The target is the flagellar protein FliJ from Candidatus Fermentithermobacillaceae bacterium.

Target sequence: MKKFEFPLERVLEIRRLRKLLAEEKLGEAQRNENAVKSRLDAACEAREEAARELRGALSGRLDSHLMKRMMRFGESIDNEIFRHRADLKAKREITRKAREVAILRTQEERALERHRENKLREYMDAFWWQQAKVLDEIGAERFLRAKER

Starting binder: MSKKEIKKILEEFVEAWSEFWKAISDDDDDDDDDDDDDDAVAIFNNEFWSIMRTLAIRLEKTQKEEQ

Computed backbone of the complex, before any changes:
Amino acid sequence: MKKFEFPLERVLEIRRLRKLLAEEKLGEAQRNENAVKSRLDAACEAREEAARELRGALSGRLDSHLMKRMMRFGESIDNEIFRHRADLKAKREITRKAREVAILRTQEERALERHRENKLREYMDAFWWQQAKVLDEIGAERFLRAKER
Amino acid sequence: MSKKEIKKILEEFVEAWSEFWKAISDDDDDDDDDDDDDDAVAIFNNEFWSIMRTLAIRLEKTQKEEQ
């Protein structure tokens, strides 16, 4: 009985590698997206604090130098938020495309894995059928030997 | 325009600043209208901060004239 061999084993190895590489690219895209989201969240928190400070400055005696600095800071934060929102949109598109590729590579790998599983099942069924025939031959031989006593 | 009136308008503008960004954040659920949001943000940045600076200058002048 020869050993199980799958004719497309090398192709399956290539599909597994392509899946792994696609998963790596997706992970990188997700990390880059998350980094930009974190910077956007931090900028939004800074804007909320700046708004509180500006309200406080307006409720007391007005300091024109402080007001000018607070307004420049607020405008700078708004510009930063705008830039991060644009960057986040770009990163989300990269993640979407990487996810589509990873899904495709996974489907290609799974289809060939299922084919290999079917071939292995066929081989195992044939192997056990042959073993059952050998055991029947051994049993008949032992029966004949027992009768000669 | 009195110092009190200018301060009140500035306080309203600070609130509008917060409401603007809150409204923009809430609209992020739409997937394809991002270009319209970018235009709105650009207009807001140019006009809102210009008005805020103008009002702060007027408030400063009003304070000096009252002294």
């Amino acid at each position: 009985m020869k050993k199980f061999e799958f004719p497309l084993e090398r192709v399956l190895e290539i599909r597994r590698l392509r899946k792994l590489l696609a998963e790596e690219k997706l992970g990188e895209a997700q990390r880059n997206e998350n980094a930009v989201k974190s910077r956007l969240d931090a900028a939004c928190e800074a804007r909320e604090e700046a708004a509180r400070e500006l309200r406080g400055a307006l409720s007391g005696r007005l300091d024109s130098h402080l007001m000018k600095r607070m307004m420049r800071f607020g405008e700078s934060i708004d510009n930063e938020i705008f830039r991060h929102r644009a960057d986040l949109k770009a990163k989300r598109e990269i993640t979407r495309k990487a996810r589509e590729v990873a899904i495709l590579r996974t489907q290609e790998e799974r289809a060939l894995e299922r084919h290999r599983e079917n071939k292995l099942r066929e081989y195992m069924d044939a192997f056990w059928w042959q073993q059952a025939k050998v055991l029947d031959e051994i049993g008949a031989e032992r029966f004949l030997r027992a009768k000669e006593r | 325009m009195s110092k009190k009136e200018i301060k009140k308008i500035l306080e309203e503008f600070v609130e509008a600043w917060s409401e603007f960004w809150k409204a923009i954040s809430d609209d992020d659920d739409d997937d394809d209208d991002d270009d319209d949001d970018d235009d709105a943000v650009a207009i807001f940045n140019n006009e809102f901060w210009s008005i805020m600076r103008t009002l702060a200058i007027r408030l400063e002048k009003t304070q000096k004239e009252e002294q």

None of these binders has been made or tested, so every structure and binding effect here is a prediction.

## Trial 1: W17Y

Judged against the running best, here the starting design, the W17Y variant's predicted hold on the target is far looser. Trp17, in the binder's first helix, lies against the target's Arg47, Ala50, Ala51, Gly74 and Asp78 and hydrogen bonds to Asp78. With tyrosine, no reliable bound arrangement emerges. Alanine and glycine leave room for a broad ring, and tyrosine probably cannot both fill that space and satisfy Asp78 as the indole does.

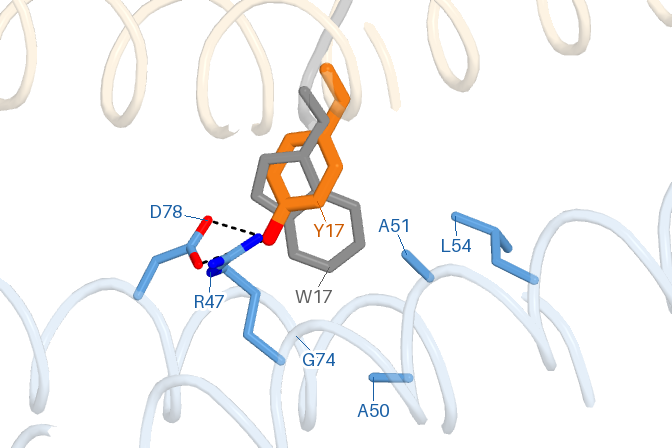
W17Y beside the target's Arg47, Ala50, Ala51, Gly74 and Asp78, with the old side chain gray, the new one orange and target residues blue. Here and below, any dashes link polar atoms that lie close in one sampled model; a bond that most other predictions lack is treated as absent in the text.

## Trial 2: L10K and E15V

With L10K and E15V together, predicted binding worsens sharply. In the first helix, Leu10 rests on the target's Leu58, while Glu15 only grazes the target's Arg55. The variant cannot be placed with confidence. Putting a charge against leucine looks like the costlier change, but the pair does not separate the two effects.

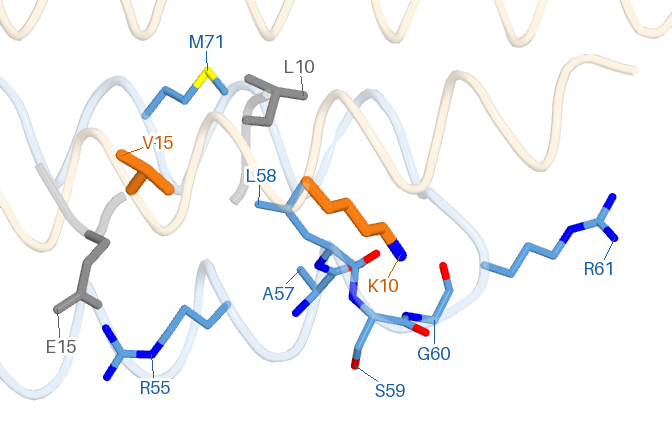
L10K and E15V, laid onto the earlier design's pose, near the target's Arg55, Leu58 and Met71.

## Trial 3: E15D

Predicted binding to the target under E15D is preserved. The shorter aspartate turns a glancing contact with the target's Arg55 into a salt bridge. Elsewhere, the binder's Gln63 gains a hydrogen bond to the target's Ser64, and the binder's Glu60 stops touching that serine. The new ion pair may be worth little because it competes with water. Glu15 stays.

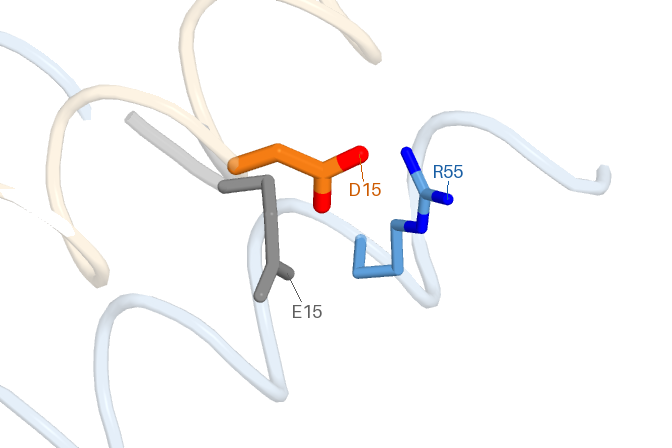
E15D and the target's Arg55.

## Trial 4: D38E

D38E, applied to this binder, yields a variant predicted to match the running best. Asp38, in the second helix, pairs with the target's Lys89. Glutamate instead lies along the target's Arg85 and forms a salt bridge there, while the binder's Asp37 loses its own bridge to that arginine. This looks like an exchange of partners with no net gain, and it is not kept.

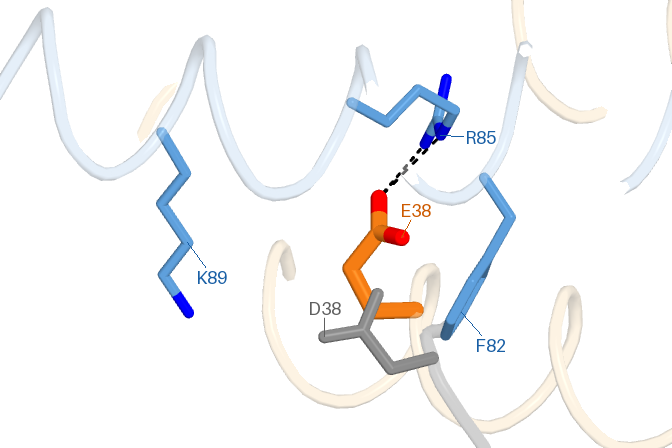
D38E with the target's Phe82, Arg85 and Lys89.

## Trial 5: L59R

Next to the running best, L59R has a looser predicted grip. Leu59, late in the second helix, packs against Leu62 in a target loop, whereas arginine only brushes the target's Leu58 and Leu62. The binder also loses Val14's contact with the target's Ala51 and Asp28's salt bridge to the target's Arg85. A charged side chain seems a poor substitute on this greasy patch.

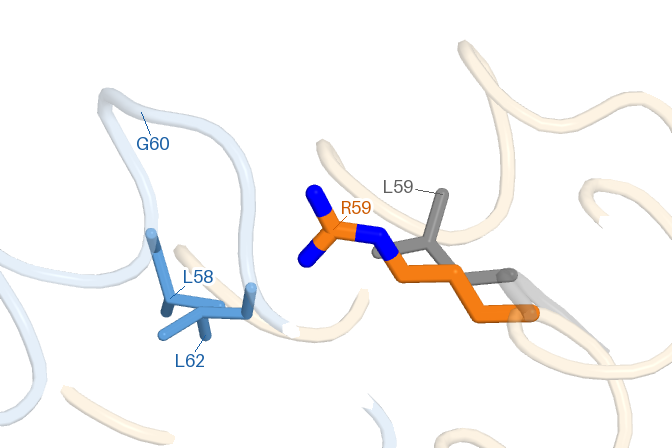
L59R near the target's Leu58, Gly60 and Leu62.

## Trial 6: W17Y and M52L

For W17Y combined with M52L, predicted binding falls steeply. The pair removes the binder's Trp17 and also Met52, which sits in the second helix against the target's Met71. Again there is no dependable model of the complex. W17Y does this unaided, so all we learn about Leu52 is that it offers no rescue.

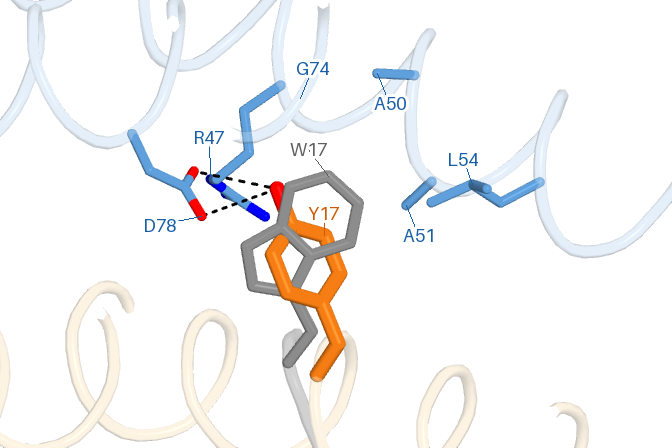
W17Y among the target's Arg47, Ala50, Ala51, Leu54, Gly74 and Asp78.

## Trial 7: S25A

Under S25A, binding is expected to stay about the same. Neither serine nor alanine at this first-helix position makes a lasting contact with the target, which probably explains the indifference. Ser25 remains.

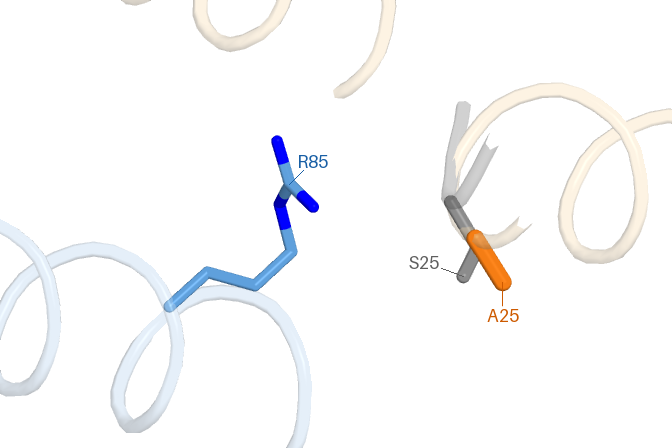
S25A and the target's Arg85.

## Trial 8: K7R and V41A

K7R and V41A together give a tighter predicted binder. Lys7, early in the first helix, hardly reaches the target's Leu58 and Gly60. Arginine hydrogen bonds to the backbone of both and leans on the target's Leu62. Its guanidinium group is well suited to the exposed carbonyls where a helix runs into a loop.

In the second helix, Ala41 keeps the contact Val41 had with the target's Phe82. The binder's Phe20 and Trp21 now reach that ring too, and its Asn45 hydrogen bonds to the target's Asp78, perhaps because the smaller residue allows a closer approach. The Val14 contact with the target's Ala51 and the Asp37 bridge to the target's Arg85 are lost. Either replacement could account for the gain, and both enter the running best.

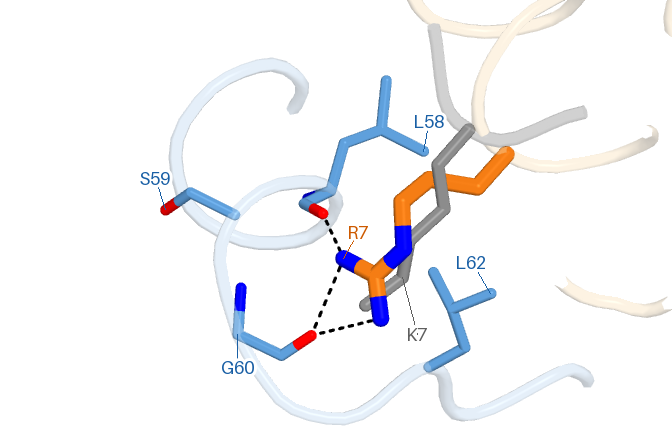
K7R with the target's Leu58, Ser59, Gly60 and Leu62.

## Trial 9: R7Q and D38G

Compared with the new running best, R7Q plus D38G is predicted to hold neither more firmly nor more loosely. Gln7 keeps the hydrogen bond to the target's Leu58 backbone and the packing on Leu62, but misses Gly60. The binder's Lys3 also settles on Leu62. Gly38 gives up the salt bridges that Asp38 now makes to the target's Arg85 and Lys89. Unless the effects cancel, a neutral donor suffices at position 7 and those bridges matter little. Neither replacement is kept.

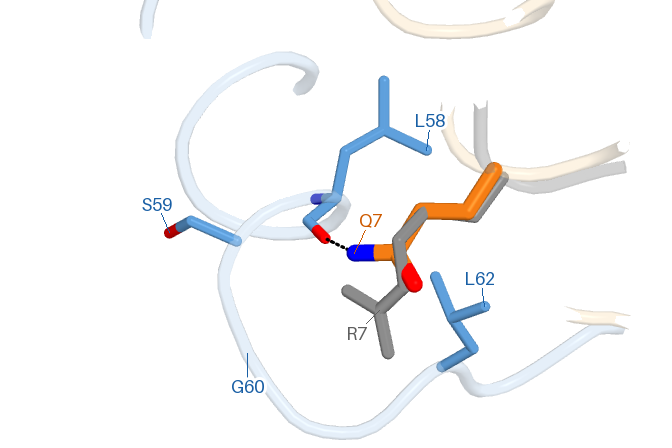
R7Q with the target's Leu58, Ser59, Gly60 and Leu62.

## Trial 10: R7E and W49F

When R7E is paired with W49F, modelled binding worsens greatly. Trp49, in the second helix, covers the target's Met71, Gly74, Glu75 and Asp78 and donates a hydrogen bond to Asp78. Phenylalanine is smaller and has no donor, and glutamate cannot supply Arg7's bonds to the target backbone. No trustworthy pose results, and either loss could contribute.

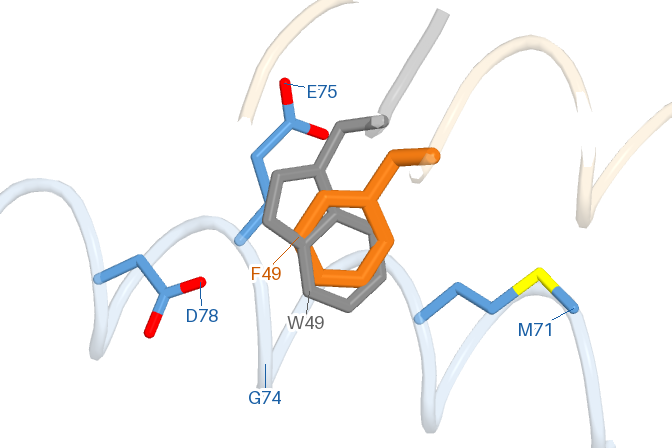
W49F with the target's Met71, Gly74, Glu75 and Asp78.

## Trial 11: S18Q and R53E

Predicted binding under S18Q and R53E is badly impaired. Ser18, in the first helix, hydrogen bonds to the target's Arg55. Glutamine keeps that bond, adds one to the target's Glu48 and touches Ala51, although the binder's Glu15 loses the bridge it has with Arg55 in the running best. In the second helix, Arg53 pairs with the target's Glu75, while Glu53 makes no stable contact. Swapping attraction for likely repulsion is the more obvious suspect, but Gln18 is not cleared.

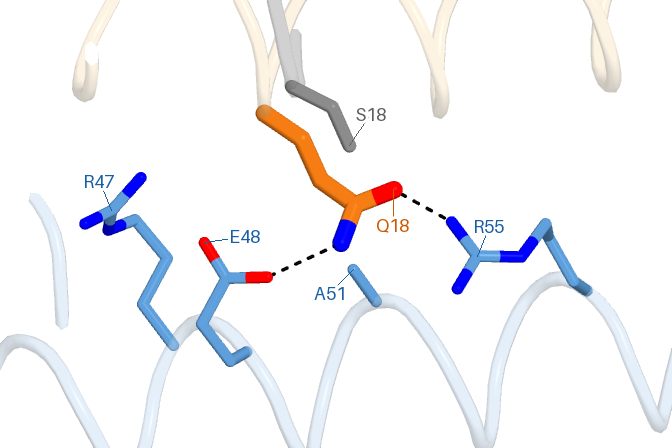
S18Q near the target's Arg47, Glu48, Ala51 and Arg55.

## Trial 12: S18K

S18K by itself produces a weaker predicted binder. Lysine reaches the target's Ala51, but gives up serine's hydrogen bond to Arg55 and brings a positive charge close to that arginine. Repulsion plausibly outweighs the added packing, so Ser18 stays.

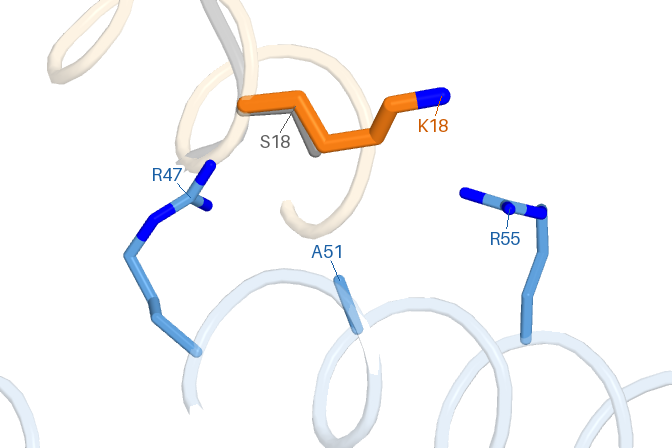
S18K near the target's Arg47, Ala51 and Arg55.

## Trial 13: W17S and A56W

Set against the running best, the variant with W17S and A56W has a looser predicted hold. Ser17 hydrogen bonds to the target's Arg47 but abandons tryptophan's broad packing and its bond to Asp78. In the second helix, Ala56 touches only the target's Met71, whereas Trp56 also spreads over Leu62, Ser64 and Met67.

The binder's Glu11, Val14 and Glu15 gain contacts, but its Phe20 and Trp21 leave the target's Phe82, and its Asp28 parts from Arg85. The new tryptophan may partly make up for the old one, which could explain a milder drop than with W17Y, though Trp56 is never tried alone.

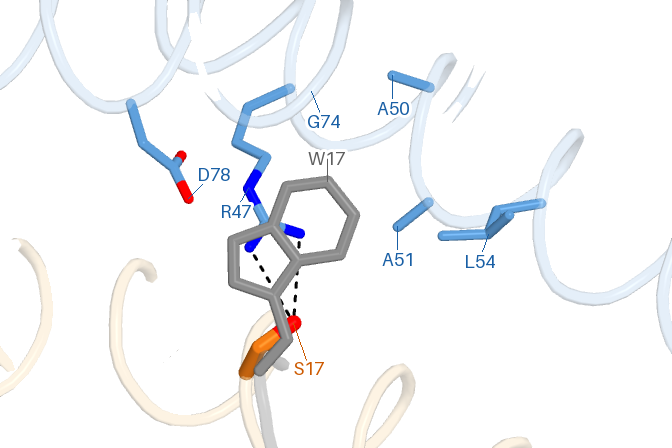
W17S among the target's Arg47, Ala50, Ala51, Leu54, Gly74 and Asp78.

## Trial 14: Q63L

With Q63L, predicted binding improves. Gln63, near the end of the second helix, hydrogen bonds to the target's Leu62 backbone and to Ser64. Leucine packs against both residues instead, and the binder's Lys3 comes to rest on Leu62 as well. Covering this hydrophobic spot is apparently worth more than polar bonds that water could also supply. Q63L joins K7R and V41A in the running best.

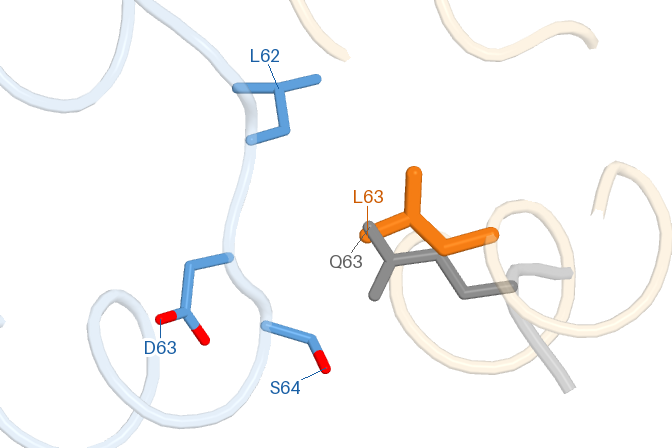
Q63L with the target's Leu62, Asp63 and Ser64.

## Trial 15: R7E

Binding under R7E alone is predicted to be impaired. Glu7 still touches the target's Leu62, but the hydrogen bonds to the Leu58 and Gly60 backbone disappear, as does the binder's Lys3 contact with Leu62. Arginine and glutamine can donate to carbonyls and a carboxylate cannot, which likely explains the difference. The drop is smaller than in trial 10, suggesting that W49F added harm there. Arg7 stays.

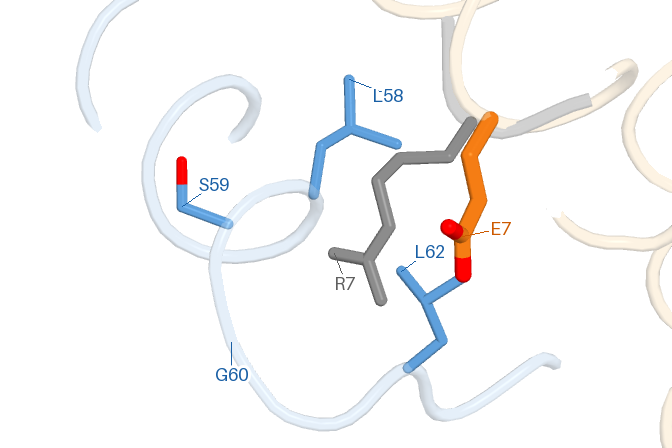
R7E with the target's Leu58, Ser59, Gly60 and Leu62.

## Trial 16: S2T and E60Q

Applying S2T and E60Q leaves a binder computed to be about equal to the running best. Position 2, in the binder's opening loop, has no persistent target contact with either residue. In the second helix, Gln60 stays against the target's Ser64 and replaces Glu60's salt bridge and packing at Lys68 with a hydrogen bond. The binder's Leu59 also reaches Ser64. The charge at position 60 seems dispensable, and neither replacement is carried forward.

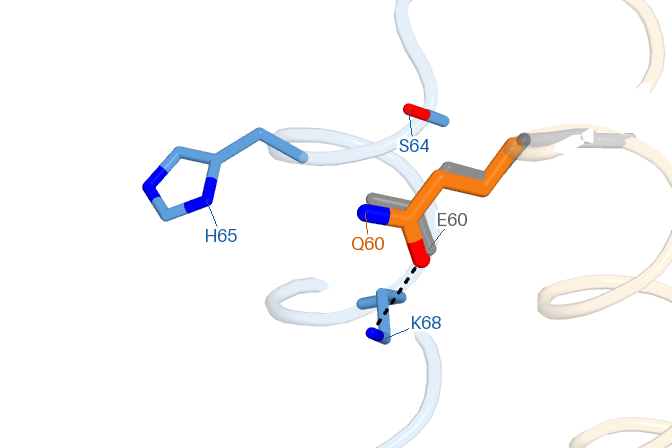
E60Q with the target's Ser64, His65 and Lys68.

## Trial 17: W49H and L63H

Relative to the running best, W49H with L63H has a much looser predicted hold. Histidine can donate a hydrogen bond, but is probably too small to span the target surface from Met71 to Asp78 as Trp49 does. At position 63 it puts a polar ring where leucine covers the target's Leu62 and Ser64. The complex cannot be modelled confidently, and the loss cannot be assigned to either replacement.

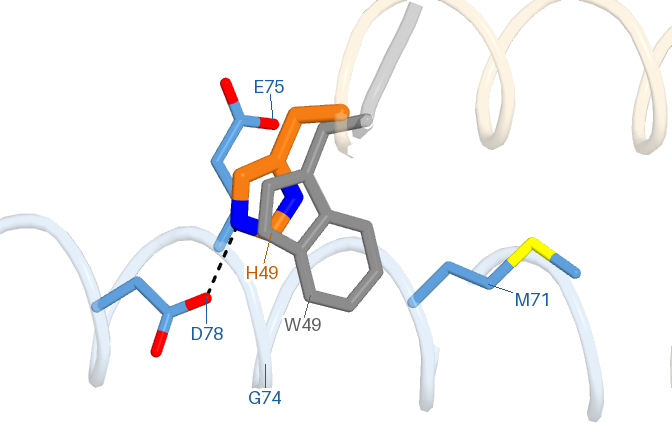
W49H with the target's Met71, Gly74, Glu75 and Asp78.

## The overall best design

The best design is the one from trial 14, carrying K7R, V41A and Q63L. It is predicted to bind far better than the start, with a confidently modelled interface.

Final binder: MSKKEIRKILEEFVEAWSEFWKAISDDDDDDDDDDDDDDAAAIFNNEFWSIMRTLAIRLEKTLKEEQ

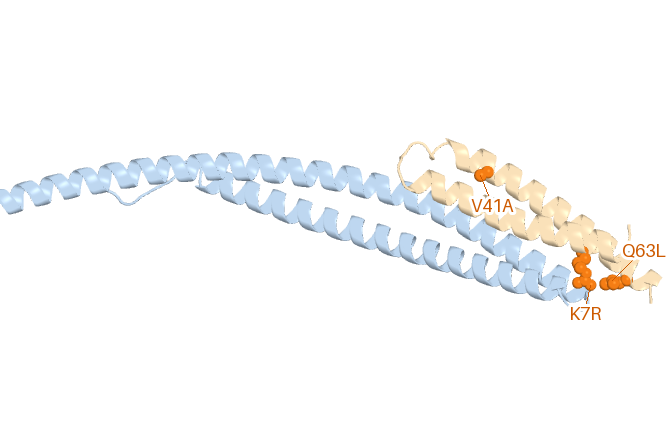
The whole final complex, with the target pale blue, the binder pale orange and side chains that differ from the start as orange spheres.

## What this target wants

The predictions favor a core of binder tryptophans at positions 17, 21 and 49, each packing on the target's helices and hydrogen bonding to its Asp78. The evidence is most direct for Trp17. Trp49 is only replaced alongside other residues, and Trp21 is never varied. Nearby, the binder's Phe20, Trp21 and small Ala41 gather around the target's Phe82.

Around the target's Leu58 and Leu62, the models prefer leucines at binder positions 10, 59 and 63, plus a donor that reaches the target backbone from position 7, either arginine or apparently glutamine. They also favor keeping the binder's Ser18 by the target's Arg55 and its Arg53 opposite Glu75. Binder positions 2, 15, 25, 38 and 60 tolerate the replacements tried, and the salt bridges altered there make little predicted difference.

What the predictions argue against is shrinking the core tryptophans, putting charges in place of the packing leucines, pointing an acid at the target backbone from position 7, and placing like charges beside the target's Arg55 or, less certainly, its Glu75.